# Reshaping a nanobody against a ROK family protein

The target is a ROK family protein from Bacteroidota, possibly a single domain of it.

Target sequence: MQALGIDIGGSGIKGAIVDLEKGKLLTERYRIPTPQPPTPAAVTQVVGKIIKHFKWKGPVGCGFPTSIKNGVCRTESNLDKKWVGINVEEYFNEAIGLDFCVINDADAAAVAEMRYGAGKNKKGLVMVITLGTGIGSGAFFNGIFLPNFELGQLHFRGYEKVEHYAANSARKREELSFKKWGKRLNKTLNYYSLIFSPDLYIIGGGGSKYFNEFEQHLDLSIPVIPARSLNEAGIIGAAVAGNESFCKQ

Starting nanobody, 122 residues: QVQLVESGGALVQPGGSLRLSCAASGFTGEFLTARWYRQAPGKEREWVAGILISNDYKSYEDSVEGRFTISRDDARNTVYLQMNSLKPEDTAVYYCTKLEYGENTIMVYEYWGQGTQVTVSS

Predicted complex (target, then binder):
């Protein structure tokens, strides 16, 4: 009923033992600043320190700040470009000697939301949309994680990436009122709905705290609800992914 | 059956204060938000204040910010709107709403109370 989750970020790498029944940390989190430069070797050394700190011997789940497919880092991240093309799971396993499941950091947060938050026991196609610096997207069918959705990357309305149009960072950068931002979110969610027709949208990320401000400007046939915004969702979701073999075929 | 019952509406003089209450009963799920709306005669209903239950984040329409405070008492399943420095333009019927999701369903329910009259007049 316990698992180690590690959240790898550009400024810090943090881990904790998670109570998988309650979806809460059993330990205080242990945080080490992300090494500079954040090369694969340097980051792996920090991950090893976190695992040693907790004396953990089981599978390890990690959130990683970029697109991950079959363990392979697909795109540049705010870490180091040397990561691109590396199978992060294999790299960690070879260096540390434990089994790793590595998923995108937004997906990890979405996993926690679906297991313990607003998505708990929801059936059908649920889309978790996170509004932060970018737009993160996680998809779940009857609670089963469907990895690697990148809905923030779509072209829309003259923007190269729709997240430049509608993320919380877009609101801040363009100094949008919540009315104007809400209307952009409405257009964005309706755009997604043309393709996916989900049964439910859950809105997470830092921008979700403004749900009451922007929700009145949404006009969708699909229900839209705010995330529970669990403390340390990235660590919790990573731990779930590592324990439940999200990365195995 | 979920019921929301507003109370506390009254006639007050400008500069006065009122506290509105919204008591919830009959619910089986979790509320995600609680909000106050108001509707003045001849005007569209407008949002006044809201609280996001998960993190207690509170938000206010610009004209009431600094004068109105939303709060909650989970033990009584009640949401409050403390209204200070009342102005004649605050005269309206005030409605409480709550958004709930049900266990084991995708259904999301928005509940509305019947409203409580606030009149600010000399």
């Amino acid at each position: 009923m316990q698992a180690l989750g590690i959240d790898i970020g550009g400024s810090g790498i943090k881990g904790a033992i998670v109570d998988l029944e309650k979806g809460k940390l059993l330990t205080e989190r242990y945080r080490i600043p992300t090494p500079q430069p954040p090369t694969p070797a340097a980051v792996t050394q920090v991950v090893g320190k976190i695992i040693k700190h907790f004396k953990w011997k089981g599978p390890v789940g990690c959130g990683f700040p970029t697109s991950i497919k079959n363990g392979v880092c697909r795109t540049e991240s705010n870490l180091d470009k040397k990561w691109v093309g590396i199978n992060v799971e294999e790299y960690f396993n070879e260096a540390i000697g434990l089994d790793f499941c590595v998923i995108n950091d937004a997906d990890a947060a979405a996993v926690a939301e679906m297991r313990y938050g607003a998505g708990k026991n929801k059936k059908g196609l649920v889309m978790v949309i996170t509004l932060g610096t970018g737009i993160g997207s996680g998809a779940f069918f009857n609670g089963i994680f469907l990895p690697n959705f990148e809905l923030g990357q779509l072209h829309f309305r003259g923007y190269e990436k729709v997240e430049h149009y509608a993320a919380n960072s877009a609101r801040k950068r363009e100094e949008l009122s919540f009315k104007k931002w809400g209307k952009r979110l409405n257009k964005t969610l309706n755009y997604y709905s043309l393709i996916f027709s989900p049964d439910l949208y859950i809105i997470g990320g830092g921008g979700s705290k403004y749900f009451n401000e922007f929700e009145q400007h949404l006009d969708l046939s699909i229900p839209v609800i705010p995330a529970r915004s669990l403390n340390e969702a990235g660590i919790i979701g990573a731990a779930v992914a590592g324990n439940e073999s999200f990365c195995k075929q | 059956q979920v019921q929301l019952v507003e109370s506390g509406g009254a006639l007050v003089q400008p500069g006065g204060s009122l506290r509105l209450s919204c008591a919830a009963s009959g619910f089986t799920g979790e509320f995600l938000t609680a909000r106050w709306y108001r509707q003045a005669p001849g005007k569209e209903r407008e949002w006044v204040a809201g609280i996001l239950i998960s993190n207690d984040y509170k938000s206010y329409e610009d004209s009431v910010e600094g004068r109105f405070t939303i709060s909650r008492d989970d033990a009584r399943n009640t949401v409050y709107l403390q209204m200070n420095s009342l102005k004649p333009e605050d005269t309206a019927v005030y409605y409480c709403t709550k958004l709930e999701y049900g266990e084991n369903t995708i259904m999301v329910y928005e509940y509305w109370g019947q409203g409580t009259q606030v009149t600010v007049s000399s």

The site on the target spans a helical stretch from S208 to Q216, strand residues L200, I225 and P226, and loops carrying K122, P223 and R228. Numbering runs sequentially along each chain rather than following an antibody scheme.

Every structure and binding effect described here is computed, not measured. Each step modifies the best design so far and is compared with it.

## 1. T33V, S54I and Y57P

Q: In CDR1, T33 rests against target F211 and N212. In CDR2, S54 hydrogen-bonds to the backbone of target R228, and Y57 lies against target K209 and Y210. Do T33V, S54I and Y57P leave binding unchanged?

A: No, predicted binding goes down, and the starting design stays. No reliable pose emerges. Losing the serine hydroxyl or tyrosine ring could matter, as could proline's constraint on the backbone.

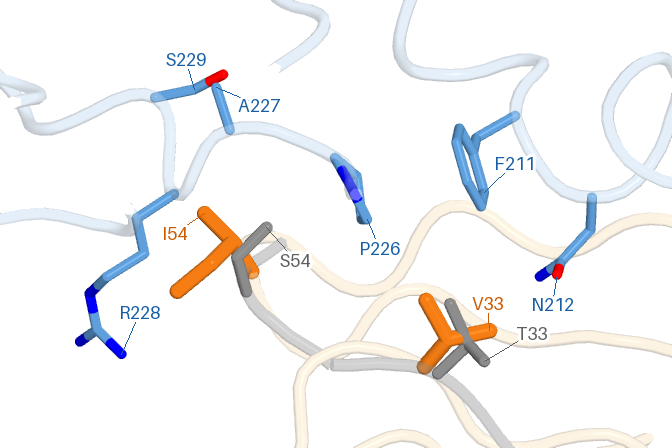
T33V and S54I near target F211, N212 and R228, with old side chains gray, new ones orange and target residues blue. Throughout, dashed lines are the polar contacts of just the one model drawn; the text follows the consensus of the predictions, so the two can differ.

## 2. Y57D

Q: Y57D exchanges the ring lying against target K209 and Y210 for a short acid. Is binding preserved, improved or reduced?

A: Reduced, by prediction, so Y57 remains. The new contacts are uncertain, but a negative charge near the lysine apparently cannot substitute for aromatic packing.

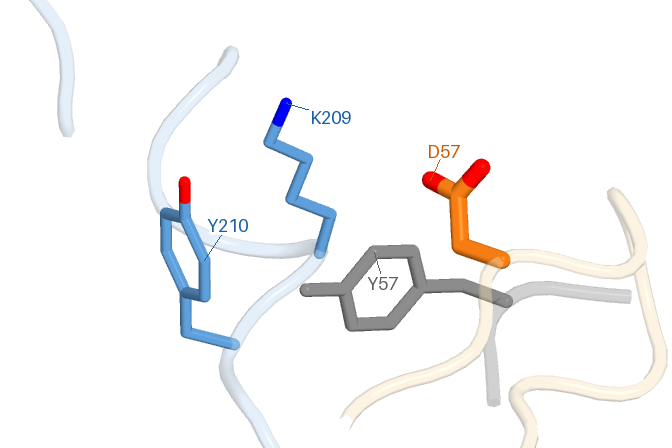
Y57D beside target K209 and Y210.

## 3. V108Y

Q: V108 in CDR3 nestles against target P223 and I225. Is V108Y favourable or unfavourable for binding?

A: Unfavourable in the model, and it is dropped. The variant cannot be placed with confidence; tyrosine may be too large for this nonpolar patch.

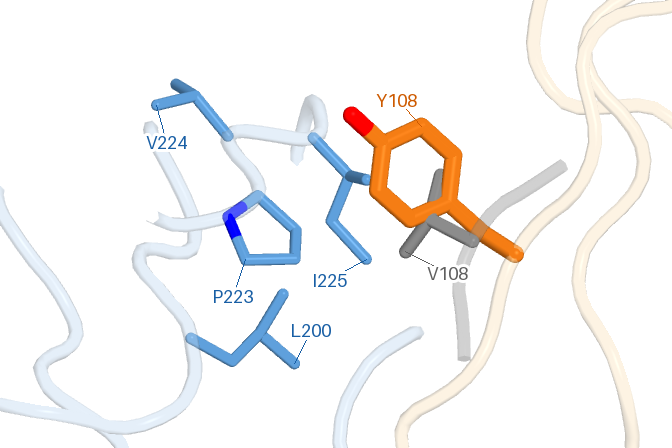
V108Y near target L200, P223 and I225.

## 4. E103S

Q: E103 in CDR3 has no steady contact with the target. If our budget covers only variants that improve binding, does E103S qualify?

A: It doesn't; predicted binding is flat, and E103 stays. The pose is uncertain, but the acid probably contributes little.

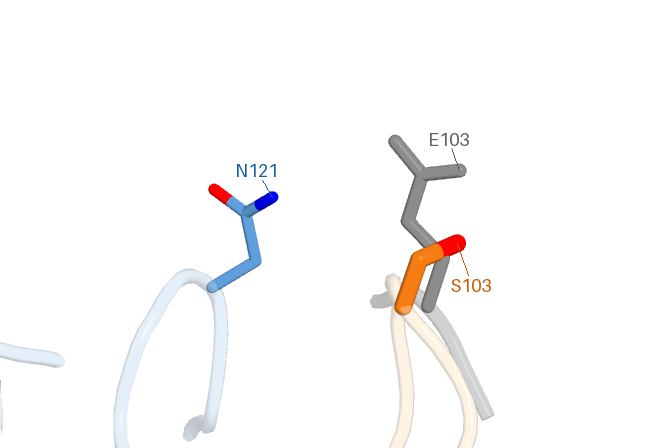
E103S near target N121.

## 5. L52R

Q: L52 in CDR2 sits among target K209, F211 and P226. Is L52R predicted to give the better binder?

A: No, it is predicted worse and is discarded. Without a dependable pose, we can only infer that arginine suits neither the nonpolar rings nor the lysine's positive charge.

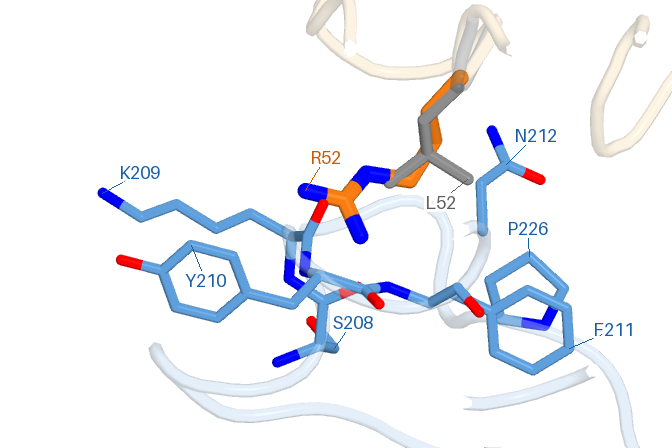
L52R laid onto the earlier design's pose, near target K209, F211 and P226.

## 6. I51Y, G102H and E103D

Q: Backbone hydrogen bonds link I51 in CDR2 to target N212 and G102 in CDR3 to target K122, while E103 has no regular partner. Do I51Y, G102H and E103D leave binding unchanged?

A: No, computed binding falls, and none is kept. The new geometry is unresolved. Bulk at 51 or 102 might disturb those backbone bonds, though neither replacement is tested alone.

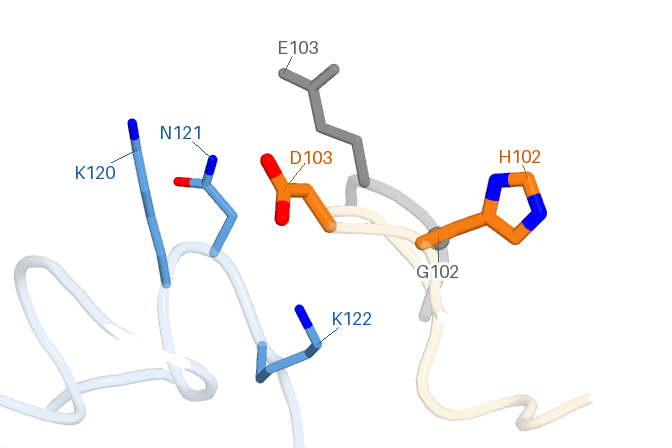
G102H and E103D near target K120, N121 and K122.

## 7. E30D

Q: E30 in CDR1 forms a salt bridge with target R228. Is binding preserved, improved or reduced following E30D?

A: Roughly preserved in the prediction, so the starting design stands. Keeping the charge may suffice, although no trustworthy pose confirms the bridge.

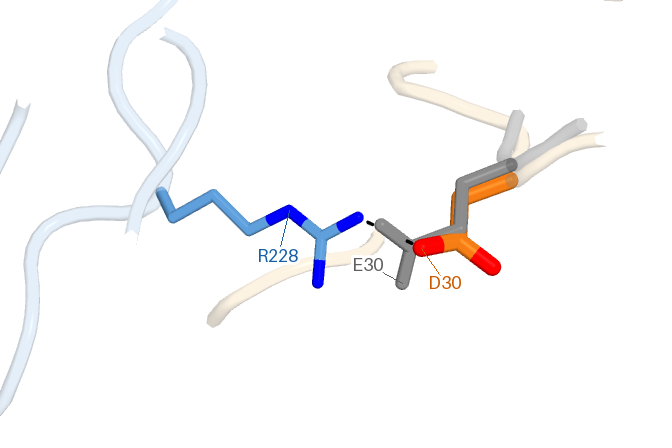
E30D beside target R228.

## 8. T33V, Y101I and I106V

Q: T33 contacts target F211 and N212. In CDR3, Y101 meets target A118 and K122, and I106 meets target K123 and D199. Are T33V, Y101I and I106V together favourable or unfavourable?

A: Favourable, by a large predicted margin, making this the best design so far. V33 now fits against target F211 and P226. I101 and V106 both contact target K122 and L200, and V106 retains target D199. E103 gains a backbone hydrogen bond to target K122, while framework W47 loses contact with target Q216.

Compact aliphatic side chains plausibly fit the target's nonpolar strand residues better. The credit belongs to the group, since no replacement is isolated and T33V also appears in the losing step 1.

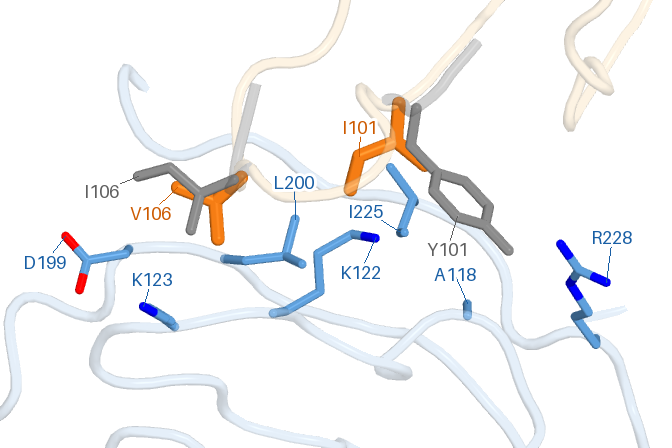
Y101I and I106V among target A118, K122, K123, D199 and L200.

## 9. S54G, E103L and T105S

Q: S54 hydrogen-bonds to the backbone of target R228. In CDR3, E103 bonds to target K122, which T105 only grazes. With a budget reserved for improvements, does combining S54G, E103L and T105S qualify?

A: It doesn't; modelled binding is about level, and the set is left behind. G54 gives up the bond and most contact with target R228, while binder N55 gains contact with target S229. L103 keeps the backbone bond, and S105 brushes target N121 and K122. Gains and losses may cancel.

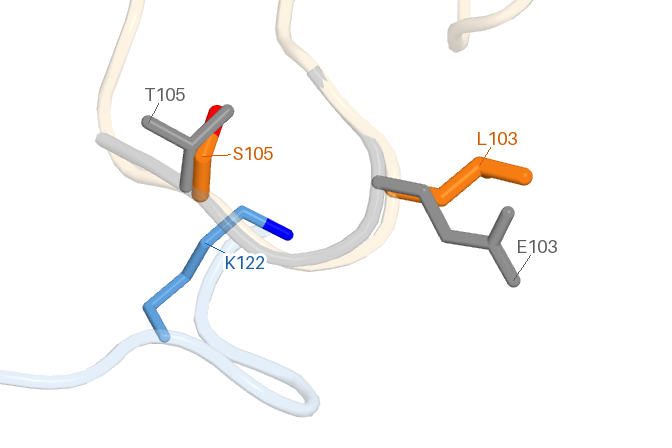
E103L and T105S near target K122.

## 10. I51Y, S54Q and N104Q

Q: I51 now only skims target N212, S54 bonds to target R228, and N104 in CDR3 grazes target N121. Do I51Y, S54Q and N104Q give the better predicted binder?

A: No, it is predicted far worse and is set aside. Y51 and Q104 remain marginal contacts, Q54 hydrogen-bonds to target R228, N55 bonds to target S229, and W47 regains target Q216. These contacts do not explain the loss. Both variants containing I51Y lose, which makes it a suspect without proving it responsible.

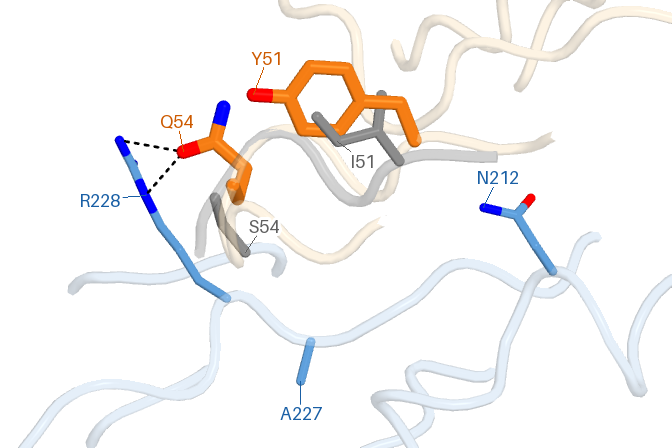
I51Y and S54Q near target N212, A227 and R228.

## 11. G50H, L52E and S59Q

Q: In CDR2, G50 lightly touches target N212, L52 lies against target K209, F211 and P226, and S59 meets target E213. Do G50H, L52E and S59Q leave binding unchanged?

A: No, predicted binding drops sharply, and all three are rejected. No convincing pose results. Variants with either charge at 52 have now lost, suggesting a need for nonpolar packing, though crowding at 50 or 59 could contribute.

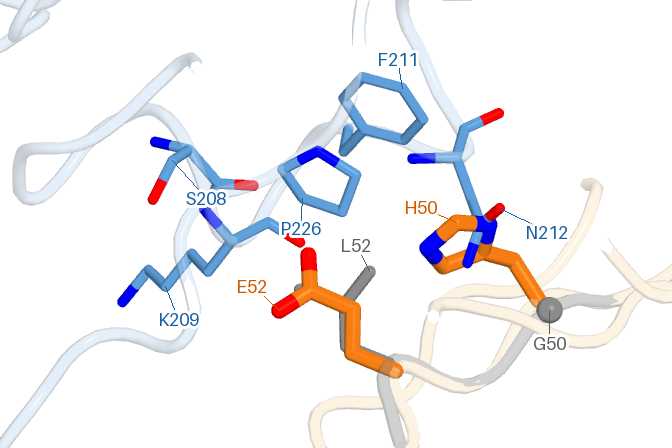
G50H and L52E laid onto the earlier design's pose, near target K209, F211, N212 and P226.

## 12. E30D

Q: In the design from step 8, E30 still pairs with target R228. Does E30D preserve, improve or reduce binding here?

A: Predicted binding is preserved, and the replacement is not adopted. D30 makes the same salt bridge, suggesting that either acid can reach the arginine.

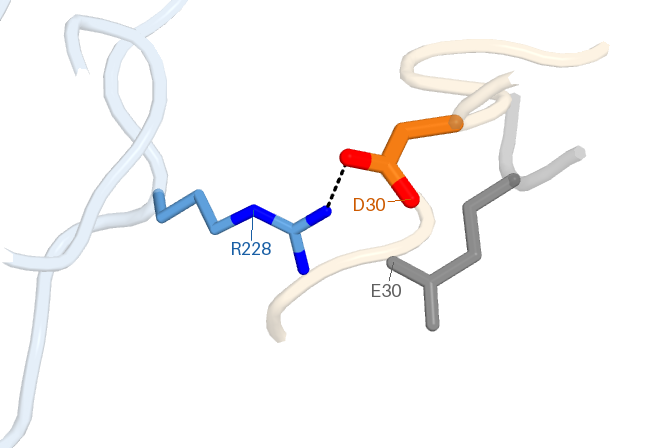
E30D next to target R228.

## 13. E30D, E103L and N104T

Q: E30 pairs with target R228, E103 has a backbone bond to target K122, and N104 brushes target N121. Are E30D, E103L and N104T jointly favourable or unfavourable?

A: Favourable in the prediction, and all three carry forward. Each keeps its predecessor's contact, so the contacts leave the gain unexplained. E30D is neutral alone and E103L belongs to a neutral set in step 9, but N104T is never isolated, so the combination may matter.

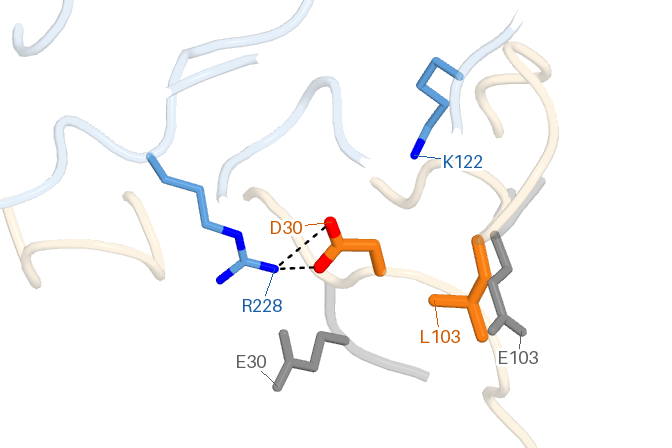
E30D and E103L with target R228 and K122.

## 14. S54G

Q: S54 now leans on target R228 without its earlier hydrogen bond. If we can afford only improvements, does S54G qualify?

A: It qualifies; predicted binding rises, giving a new best design so far. G54 scarcely contacts target R228, but F31 in CDR1 gains a backbone hydrogen bond to it. Removing the side chain may let the arginine settle against CDR1. The benefit may depend on context, since the neutral step 9 also includes S54G.

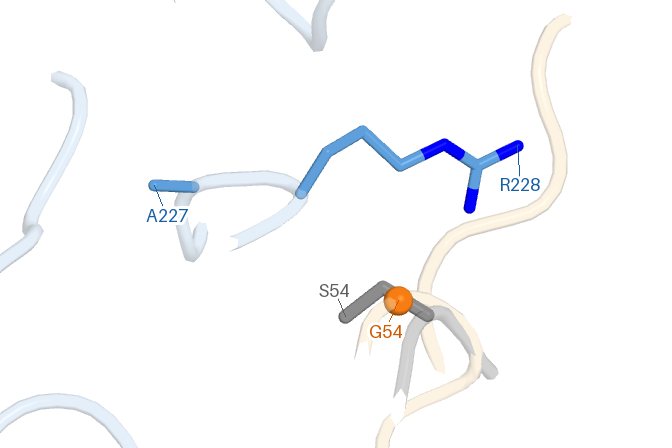
S54G beside target A227 and R228.

## 15. D56G, Y57D and T105S

Q: D56 in CDR2 has no lasting target contact, Y57 rests on target K209 and Y210, and T105 grazes target K122. Is the variant with D56G, Y57D and T105S predicted to bind better?

A: No, it is predicted worse and is not kept. G56 and S105 show unchanged contacts, but D57 retains only target K209. N55 gains target S229, while V108 loses target P223. As in step 2, the missing ring is a likely cause.

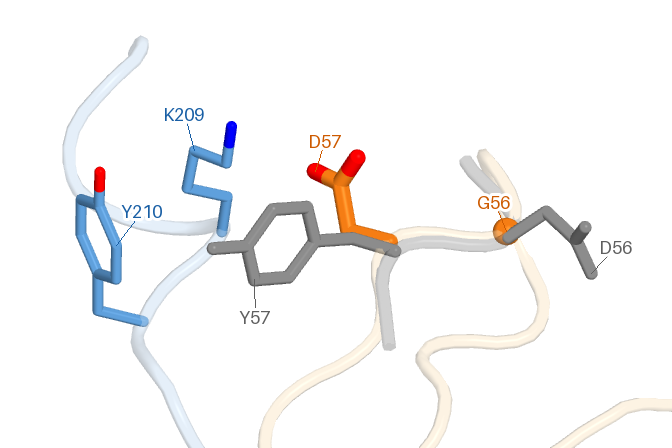
D56G and Y57D near target K209 and Y210.

## What this target wants from a binder

The overall best design comes from step 14 and is predicted to bind far better than the start. It carries E30D, T33V, S54G, Y101I, E103L, N104T and I106V.

Final sequence: QVQLVESGGALVQPGGSLRLSCAASGFTGDFLVARWYRQAPGKEREWVAGILIGNDYKSYEDSVEGRFTISRDDARNTVYLQMNSLKPEDTAVYYCTKLEIGLTTVMVYEYWGQGTQVTVSS

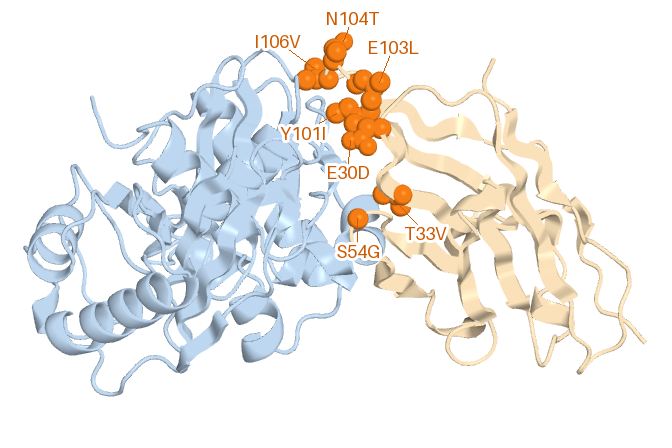
The final complex, with the target pale blue, the binder pale orange and side chains that differ from the start as orange spheres.

The predictions favour a core of modest aliphatic side chains: V33 and L52 on target F211 and P226, I101 and V106 on target K122 and L200, and L32 and V108 on target I225. Beside them, they favour an aromatic ring at 57 against target K209 and Y210.

Polar contacts surround this core. Either acid at 30 pairs with target R228, and R35, never varied, bonds to target N212 and E215. Backbone hydrogen bonds join F31 to target R228, and G102 and L103 to target K122. In this setting, glycine is preferred to serine at 54.

The predictions argue against charge at 52, removing the ring at 57 and a bulky aromatic at 108. Larger residues at 50, 51, 54, 59 and 102 also deserve caution, though that evidence comes only from combined replacements.